Substitutions in a minibinder against a Telmatospirillum ubiquinone-binding protein

The target was a ubiquinone-binding protein from Telmatospirillum, possibly a single domain of it.

Target sequence: MDHKVSAGTSVVGGWELAFPRYTPAQLFALASDIESYPFFVPGCVAARIIERRDNLWRVDNVFAFGPVRHRFISHAELNPPDGLEITSTDGPWKSFRLSWQFAPLEEGCQLGCRFAAEFRSGVVATIASLGQHGAERRIMGAFERRAKALYG

Starting binder, 94 residues: MKEKEKKRKKKLKKLLFEILDEIAEKEEEVIKEVTSDKEIPEDEYEYLIDTFFFALGMIDFIIDILYDDEEIDEEEYEEYKDKLEQLLESLKNR

Predicted starting complex, target first:
């Protein structure tokens, strides 16, 4: 028996990028500027904050993967300038969590991103894991370019 | 390490074909169940169809990444896109 889908239903990943010229506050501002994501985040068609309560935002998202669009609600919990956490349970996943962390360095800041997605199907999880590294590289590059565009 | 990347590339291509074949088999199975006298609840059918659309969308995204990264050539790219389009068309007609 040849099992075409071998991994579980989870995809976990992350990346880190050092910015020697930017502060945690600057990177927090970049990452929390969610309504600008359609301008630079790959696949993001729309992102709109539809409710703000203190440090908790409710966000309406549209992401495109080729000819297919997915609309979902996410919640962003902000901890400025140290980080923010984004969660969702009504997208193409059973659950999704993404954590941004901004750690001061002797010069600048280290931006960390960690995510975990639980899917309803092992086939979907396998497909997502196939593109994981490519997607991570594209997102990381997009944030690096955006930081340069905003802060020099 | 070119050797490590070449090994990874080969694994990705093989898995992609296996997944496309699996999706085609599952789509055919679902269509057969729907067109026969069925026992499938409407909400379960909708989940199956949505899952197929999501999987095909992700594959489309992956094919673009592989092509942009020069992991597949233009002939391979067109072959994958043609297969993907056939699957999407089949799913839309149901």
């Amino acid at each position: 028996m040849d099992h075409k889908v071998s991994a579980g239903t989870s995809v976990v990943g992350g990346w880190e990028l050092a910015f020697p010229r930017y502060t945690p506050a600057q990177l927090f501002a970049l990452a929390s500027d969610i309504e600008s994501y359609p301008f630079f985040v790959p696949g993001c068609v729309a992102a709109r904050i539809i409710e703000r309560r203190d440090n908790l935002w409710r966000v309406d998202n549209v992401f495109a993967f080729g000819p297919v669009r997915h609309r979902f609600i996410s919640h962003a919990e902000l901890n400025p300038p140290d980080g923010l956490e984004i969660t969702s349970t009504d997208g193409p996943w059973k659950s999704f969590r993404l954590s941004w962390q901004f750690a001061p360095l002797e010069e600048g800041c280290q931006l960390g991103c960690r995510f975990a997605a639980e899917f309803r199907s092992g086939v979907v999880a396998t497909i997502a894991s196939l593109g994981q590294h490519g997607a991570e590289r594209r997102i990381m590059g997009a944030f690096e370019r955006r930081a340069k565009a905003l802060y020099g | 390490m070119k050797e490590k990347e070449k090994k990874r590339k080969k694994k990705l291509k093989k898995l992609l074909f296996e997944i496309l074949d699996e999706i085609a088999e599952k789509e055919e199975e679902v269509i057969k169940e729907v067109t026969s006298d069925k026992e499938i609840p409407e909400d379960e059918y909708e989940y199956l169809i949505d899952t197929f659309f999501f999987a095909l969308g992700m594959i489309d995204f992956i094919i673009d990444i592989l092509y942009d990264d020069e992991e597949i050539d233009e002939e391979e790219y067109e072959e994958y896109k043609d297969k993907l389009e056939q699957l999407l068309e089949s799913l839309k007609n149901r």

The site combined a largely nonpolar helical stretch of the target, V123 to R138, with neighbouring strands and loops that included F65 to H70. The binder met it with helices 1 and 2. Nothing was measured in the lab: every structure and outcome here was computed. Each step altered the parent, the best design up to that point.

1. The substitutions were L to V at position 15, Y to K at 47, A to L at 55 and M to I at 58. On the target, L15 had touched T126 and L130, and M58 had touched F65, I127 and A128; Y47 grazed R120, and A55 grazed I127. Predicted affinity was essentially unchanged, and the parent stayed. L55 reached target V124 while I58 kept only I127, so gains and losses may have cancelled.

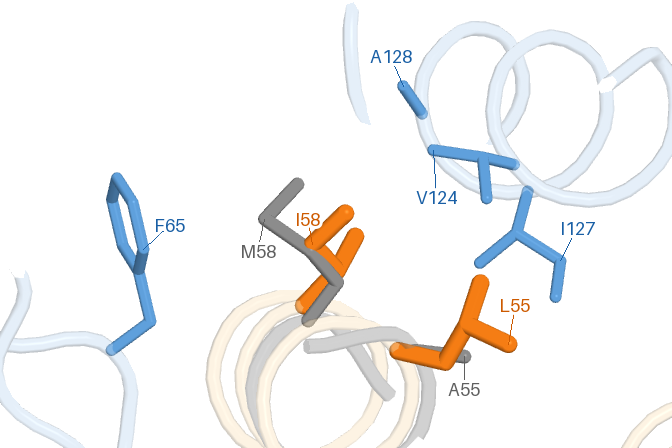
M to I at 58 and A to L at 55, with old side chains gray, new ones orange, and target F65, V124, I127 and A128 blue. Only one of the repeated predictions is pictured each time, with dashes for its possible hydrogen bonds; a bond that most other predictions lack is treated as absent in the text.

2. E to K at position 18 reversed a negative charge near target D2. The result was predicted to bind about as tightly as the parent and was not kept. K18 could not be placed confidently, so no new salt bridge could be claimed.

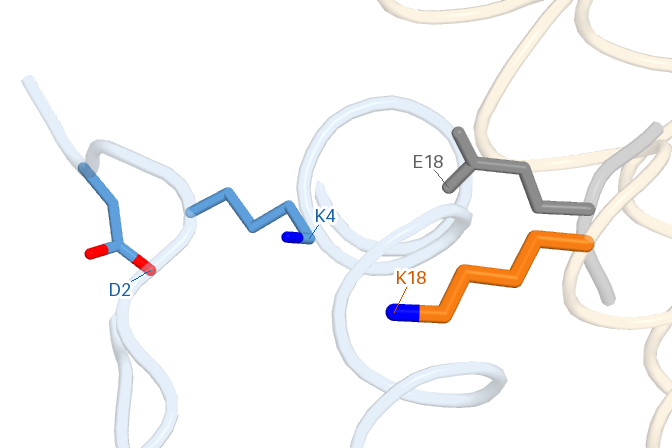
E to K at 18, with target D2 and K4.

3. I to L at position 59 reshaped a side chain lying against target I127. Set against the parent, this was a stronger predicted binder, and it was carried forward. L59 still met I127, and binder I65 gained target A135. Moving the branch away from the backbone perhaps let helix 2 settle better.

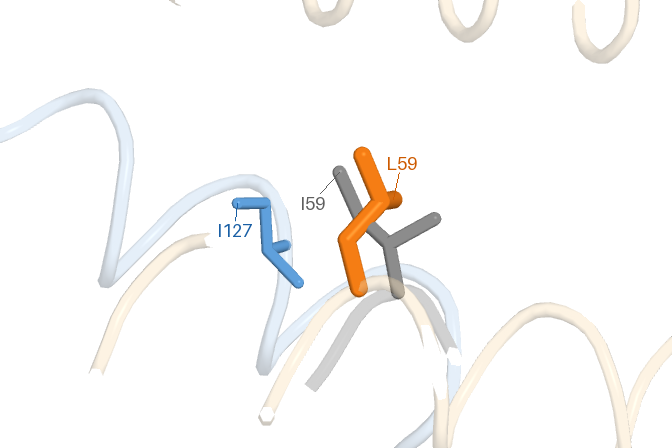
I to L at 59, with target I127.

4. I to V at position 62 shortened a residue touching target I127, L130 and G131. Modelled in complex, the variant appeared to bind far more strongly and became the parent. Valine kept the same partners with one carbon fewer. Since glycine offers only backbone, a compact nonpolar group probably let the helices approach more comfortably.

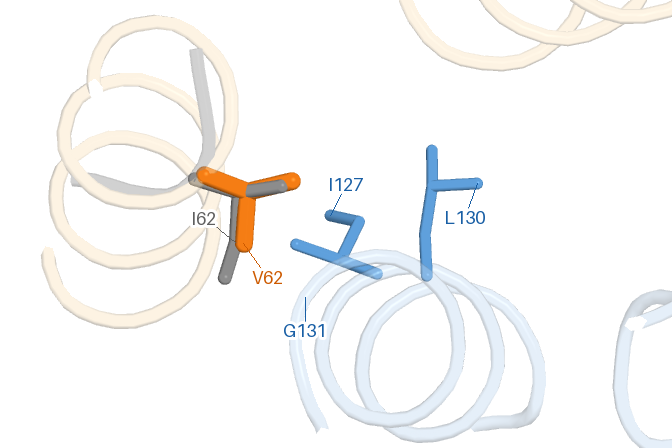
I to V at 62, with target I127, L130 and G131.

5. G to I at position 57 came with F to I at 61. G57 had skimmed target F65, G66 and V68, while F61 rested on F65. Predicted affinity fell sharply, and both were discarded. I57 pressed on F65 and V68, and I61 retained F65, but binder M58 lost F65 and binder D60 lost target G66 and P67. Bulk at 57 may have wedged the surfaces apart.

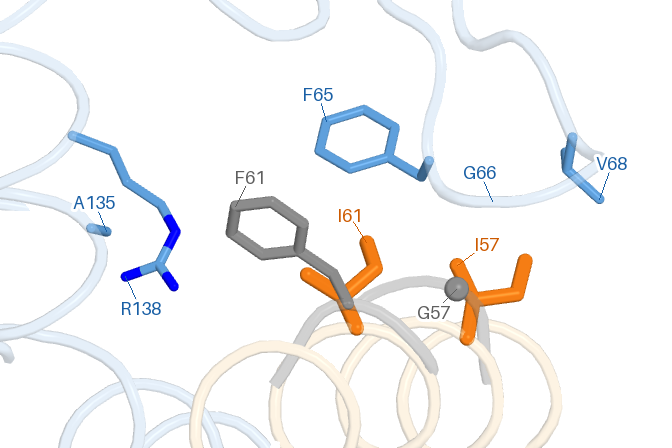
G to I at 57 and F to I at 61, with target F65, G66 and V68.

6. V to Q at position 62 put an amide where valine had met target I127, L130 and G131. This gave a far looser binder in prediction, so valine stayed. The pose shifted, Q62 lay against target G134 instead, and binder F54 lost target V124. A long polar side chain apparently could not fit the snug nonpolar space.

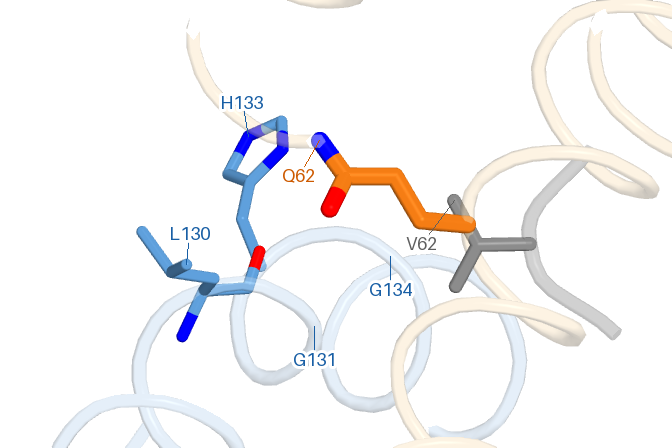
V to Q at 62 near target L130, G131 and G134, with the old binder laid onto the new pose.

7. I to L at position 23 accompanied M to L at 58. I23 had only brushed target V123 and I127; M58 touched target F65 and A128. The variant was computed to bind more strongly than the parent and replaced it. L23 and binder K26 now engaged V123, and L58 added I127. Fuller nonpolar packing was the likely reason, though neither substitution was tested alone.

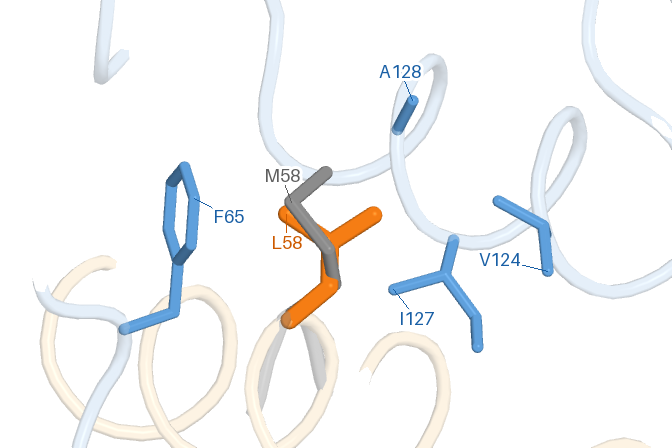
M to L at 58, with target F65, I127 and A128.

8. This step made T to R at position 35, which had no lasting target contact, and Y to F at 47, which lay against target R120. The modelled complex seemed about as stable, and the parent was retained. R35 found no partner and F47 kept R120, suggesting that the tyrosine hydroxyl mattered little.

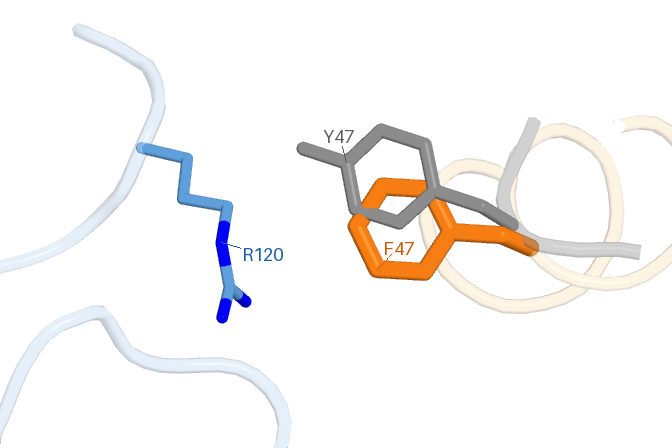
Y to F at 47, with target R120.

9. E to D at position 22 shortened an acidic residue resting on target V123. Expected affinity stayed about level, and the substitution was dropped. D22 scarcely reached V123 and binder K26 lost it, so these contacts were probably minor.

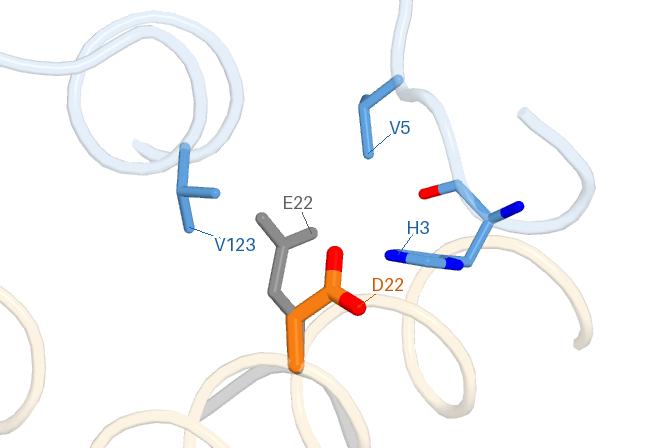
E to D at 22, with target V123.

10. The substitutions were I to W at position 19, L to A at 23, F to Y at 61 and I to L at 65. On the target, I19 had touched T126 and I127, L23 touched V123, F61 touched F65, and I65 touched G134, A135 and R138. The predicted binding was far looser, and none was kept. W19 met only V123, A23 lost contact, Y61 kept F65, and L65 exchanged G134 for G131. Binder L15 also lost target L130, pointing to disturbed helix 1 packing.

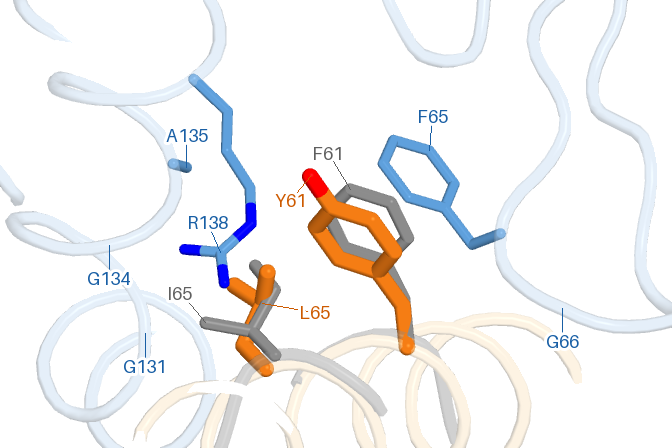
I to L at 65 and F to Y at 61, with target F65, G131, G134, A135 and R138.

11. L to I at position 12 altered a contact with target L130. The variant was roughly equivalent in predicted binding, so the parent stood. I12 also met L130, which seemed to accept either shape.

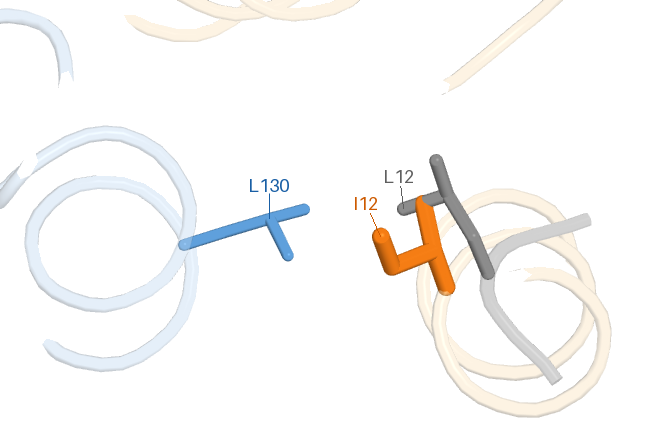
L to I at 12, with target L130.

12. K to Q at position 9 and L to A at 20 changed residues with no consistent target contact. In the model, binding appeared far weaker, and both were rejected. Neither new residue engaged the target, and only binder K26's contact with target V123 went. That hardly explained the drop; L20 may have supported the binder's own core.

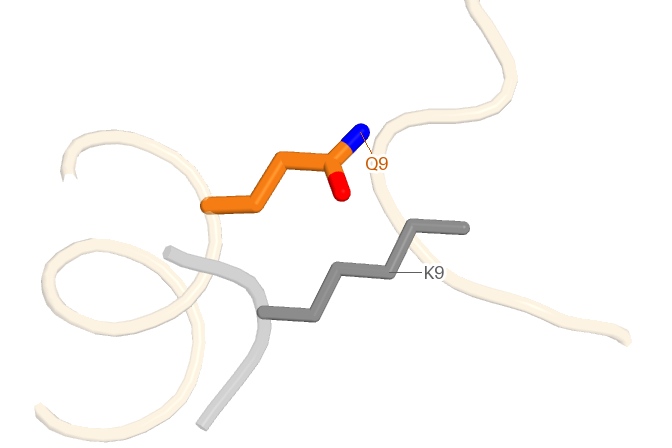
K to Q at 9, with no target residue close enough to draw.

13. This step combined L to I at position 16, L to K at 23, and F to Y at both 53 and 54. On the target, L16 had touched L130, L23 touched V123, F53 touched V68, and F54 nestled among F65, H70, P92, F119 and V124. Predicted affinity dropped steeply, leaving the parent in place. I16 and K23 lost contact, Y53 kept V68, and Y54 lost F119. Binder I19 also left target T126 and I127, so weakened nonpolar packing on both helices plausibly contributed.

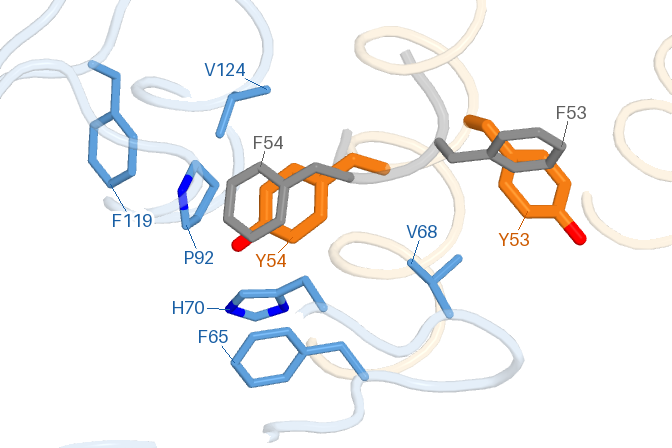
F to Y at 54 and 53, with target F65, V68, H70, P92, F119 and V124.

14. The substitutions were L to M at position 12, A to E at 55, L to E at 58 and D to Q at 68. On the target, L12 had met L130 and L58 had met F65, I127 and A128; A55 grazed V124 and I127, and D68 grazed R138. The result was a looser predicted binder and was set aside. The pose shifted and M12 barely reached L130. Hydrogen bonds formed from E55 to target S121, E58 to the A128 backbone and Q68 to R138, but probably could not repay placing charges against nonpolar surface.

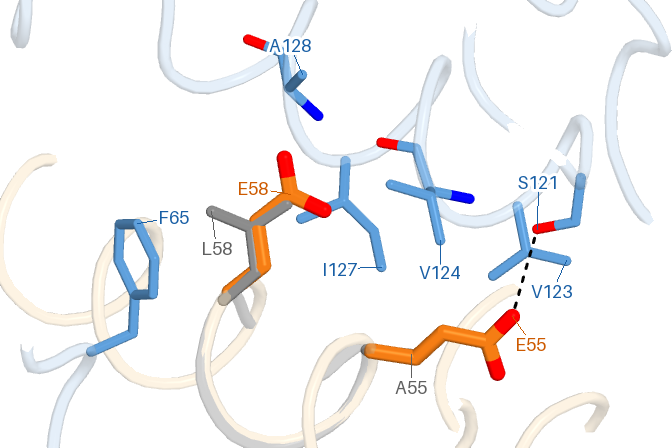
L to E at 58 and A to E at 55, with target F65, S121, V124, I127 and A128.

15. L to V at position 15 came with F to L at 53, F to T at 61 and D to E at 68. On the target, L15 had touched L130, F53 touched V68 and F61 touched F65, while D68 scarcely reached R138. The variant was predicted to bind more strongly than the parent, and all four were carried forward. V15 kept L130 and L53 only skimmed target V68 and H70. T61 hydrogen-bonded to the target's G66 backbone, and the longer E68 formed a salt bridge with R138. These polar pairings may have helped, but none was isolated.

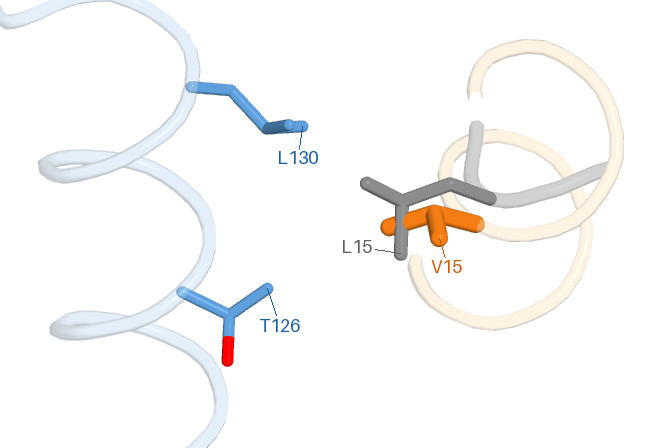
L to V at 15, with target T126 and L130.

16. The substitutions were I to F at position 19, G to A at 57, L to V at 58 and V to T at 62. On the target, I19 had touched V123, T126 and I127; G57 skimmed F65, G66 and V68; L58 met F65, I127 and A128; and V62 met I127, L130 and G131. The modelled binding looked far weaker, and the parent stayed. F19 traded V123 for L130, A57 pressed on F65 and V68, V58 traded F65 for target V124, and T62 hydrogen-bonded to the I127 backbone but lost G131. Crowding at 19 or 57, or polarity at 62, could each have contributed.

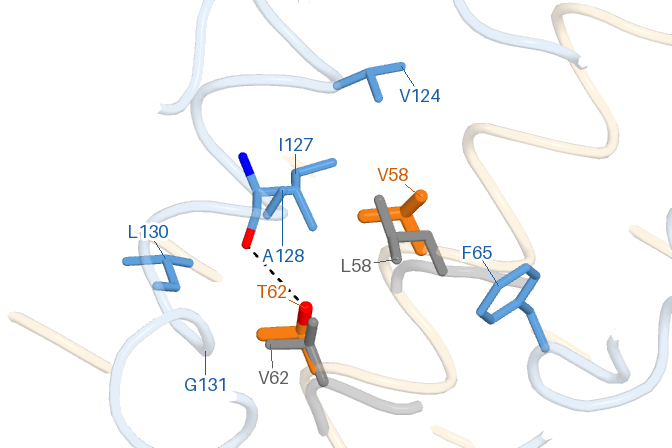
L to V at 58 and V to T at 62, with target F65, V124, I127, L130 and G131.

The best design came from step 15 and carried the substitutions of steps 3, 4, 7 and 15. It was predicted to bind far better than the start, with a confidently modelled interface.

Final sequence: MKEKEKKRKKKLKKVLFEILDELAEKEEEVIKEVTSDKEIPEDEYEYLIDTFLFALGLLDTVIDILYEDEEIDEEEYEEYKDKLEQLLESLKNR

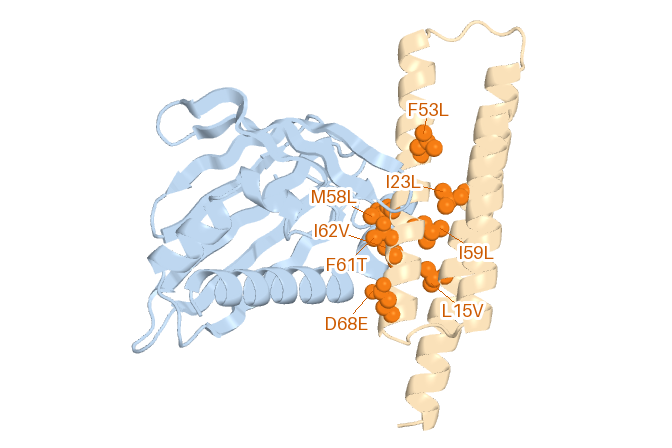
The final complex, with the target pale blue, the binder pale orange, and side chains that differ from the start as orange spheres.

The predictions favored a closely fitted nonpolar centre. The clearest preferences, from single substitutions, were valine at binder position 62, against target I127, L130 and G131, and leucine at 59, against I127. Around them, binder F54 filled the aromatic-lined patch by target F65 and F119, and binder L58 spanned target F65, I127 and A128. Aliphatic residues at binder positions 12, 15, 16, 19 and 23 covered target V123 to L130, and binder I65 lay over target G134 and A135. Polar groups suited the rim, with binder T61 at the target's G66 backbone and binder E68 and D69 facing target R137 and R138.

The predictions argued most directly against a long polar residue at binder position 62. On evidence from combined substitutions only, they also disfavored anything larger than glycine at 57, aromatics at 19, charge at 58, and giving up leucine at 20 or 23.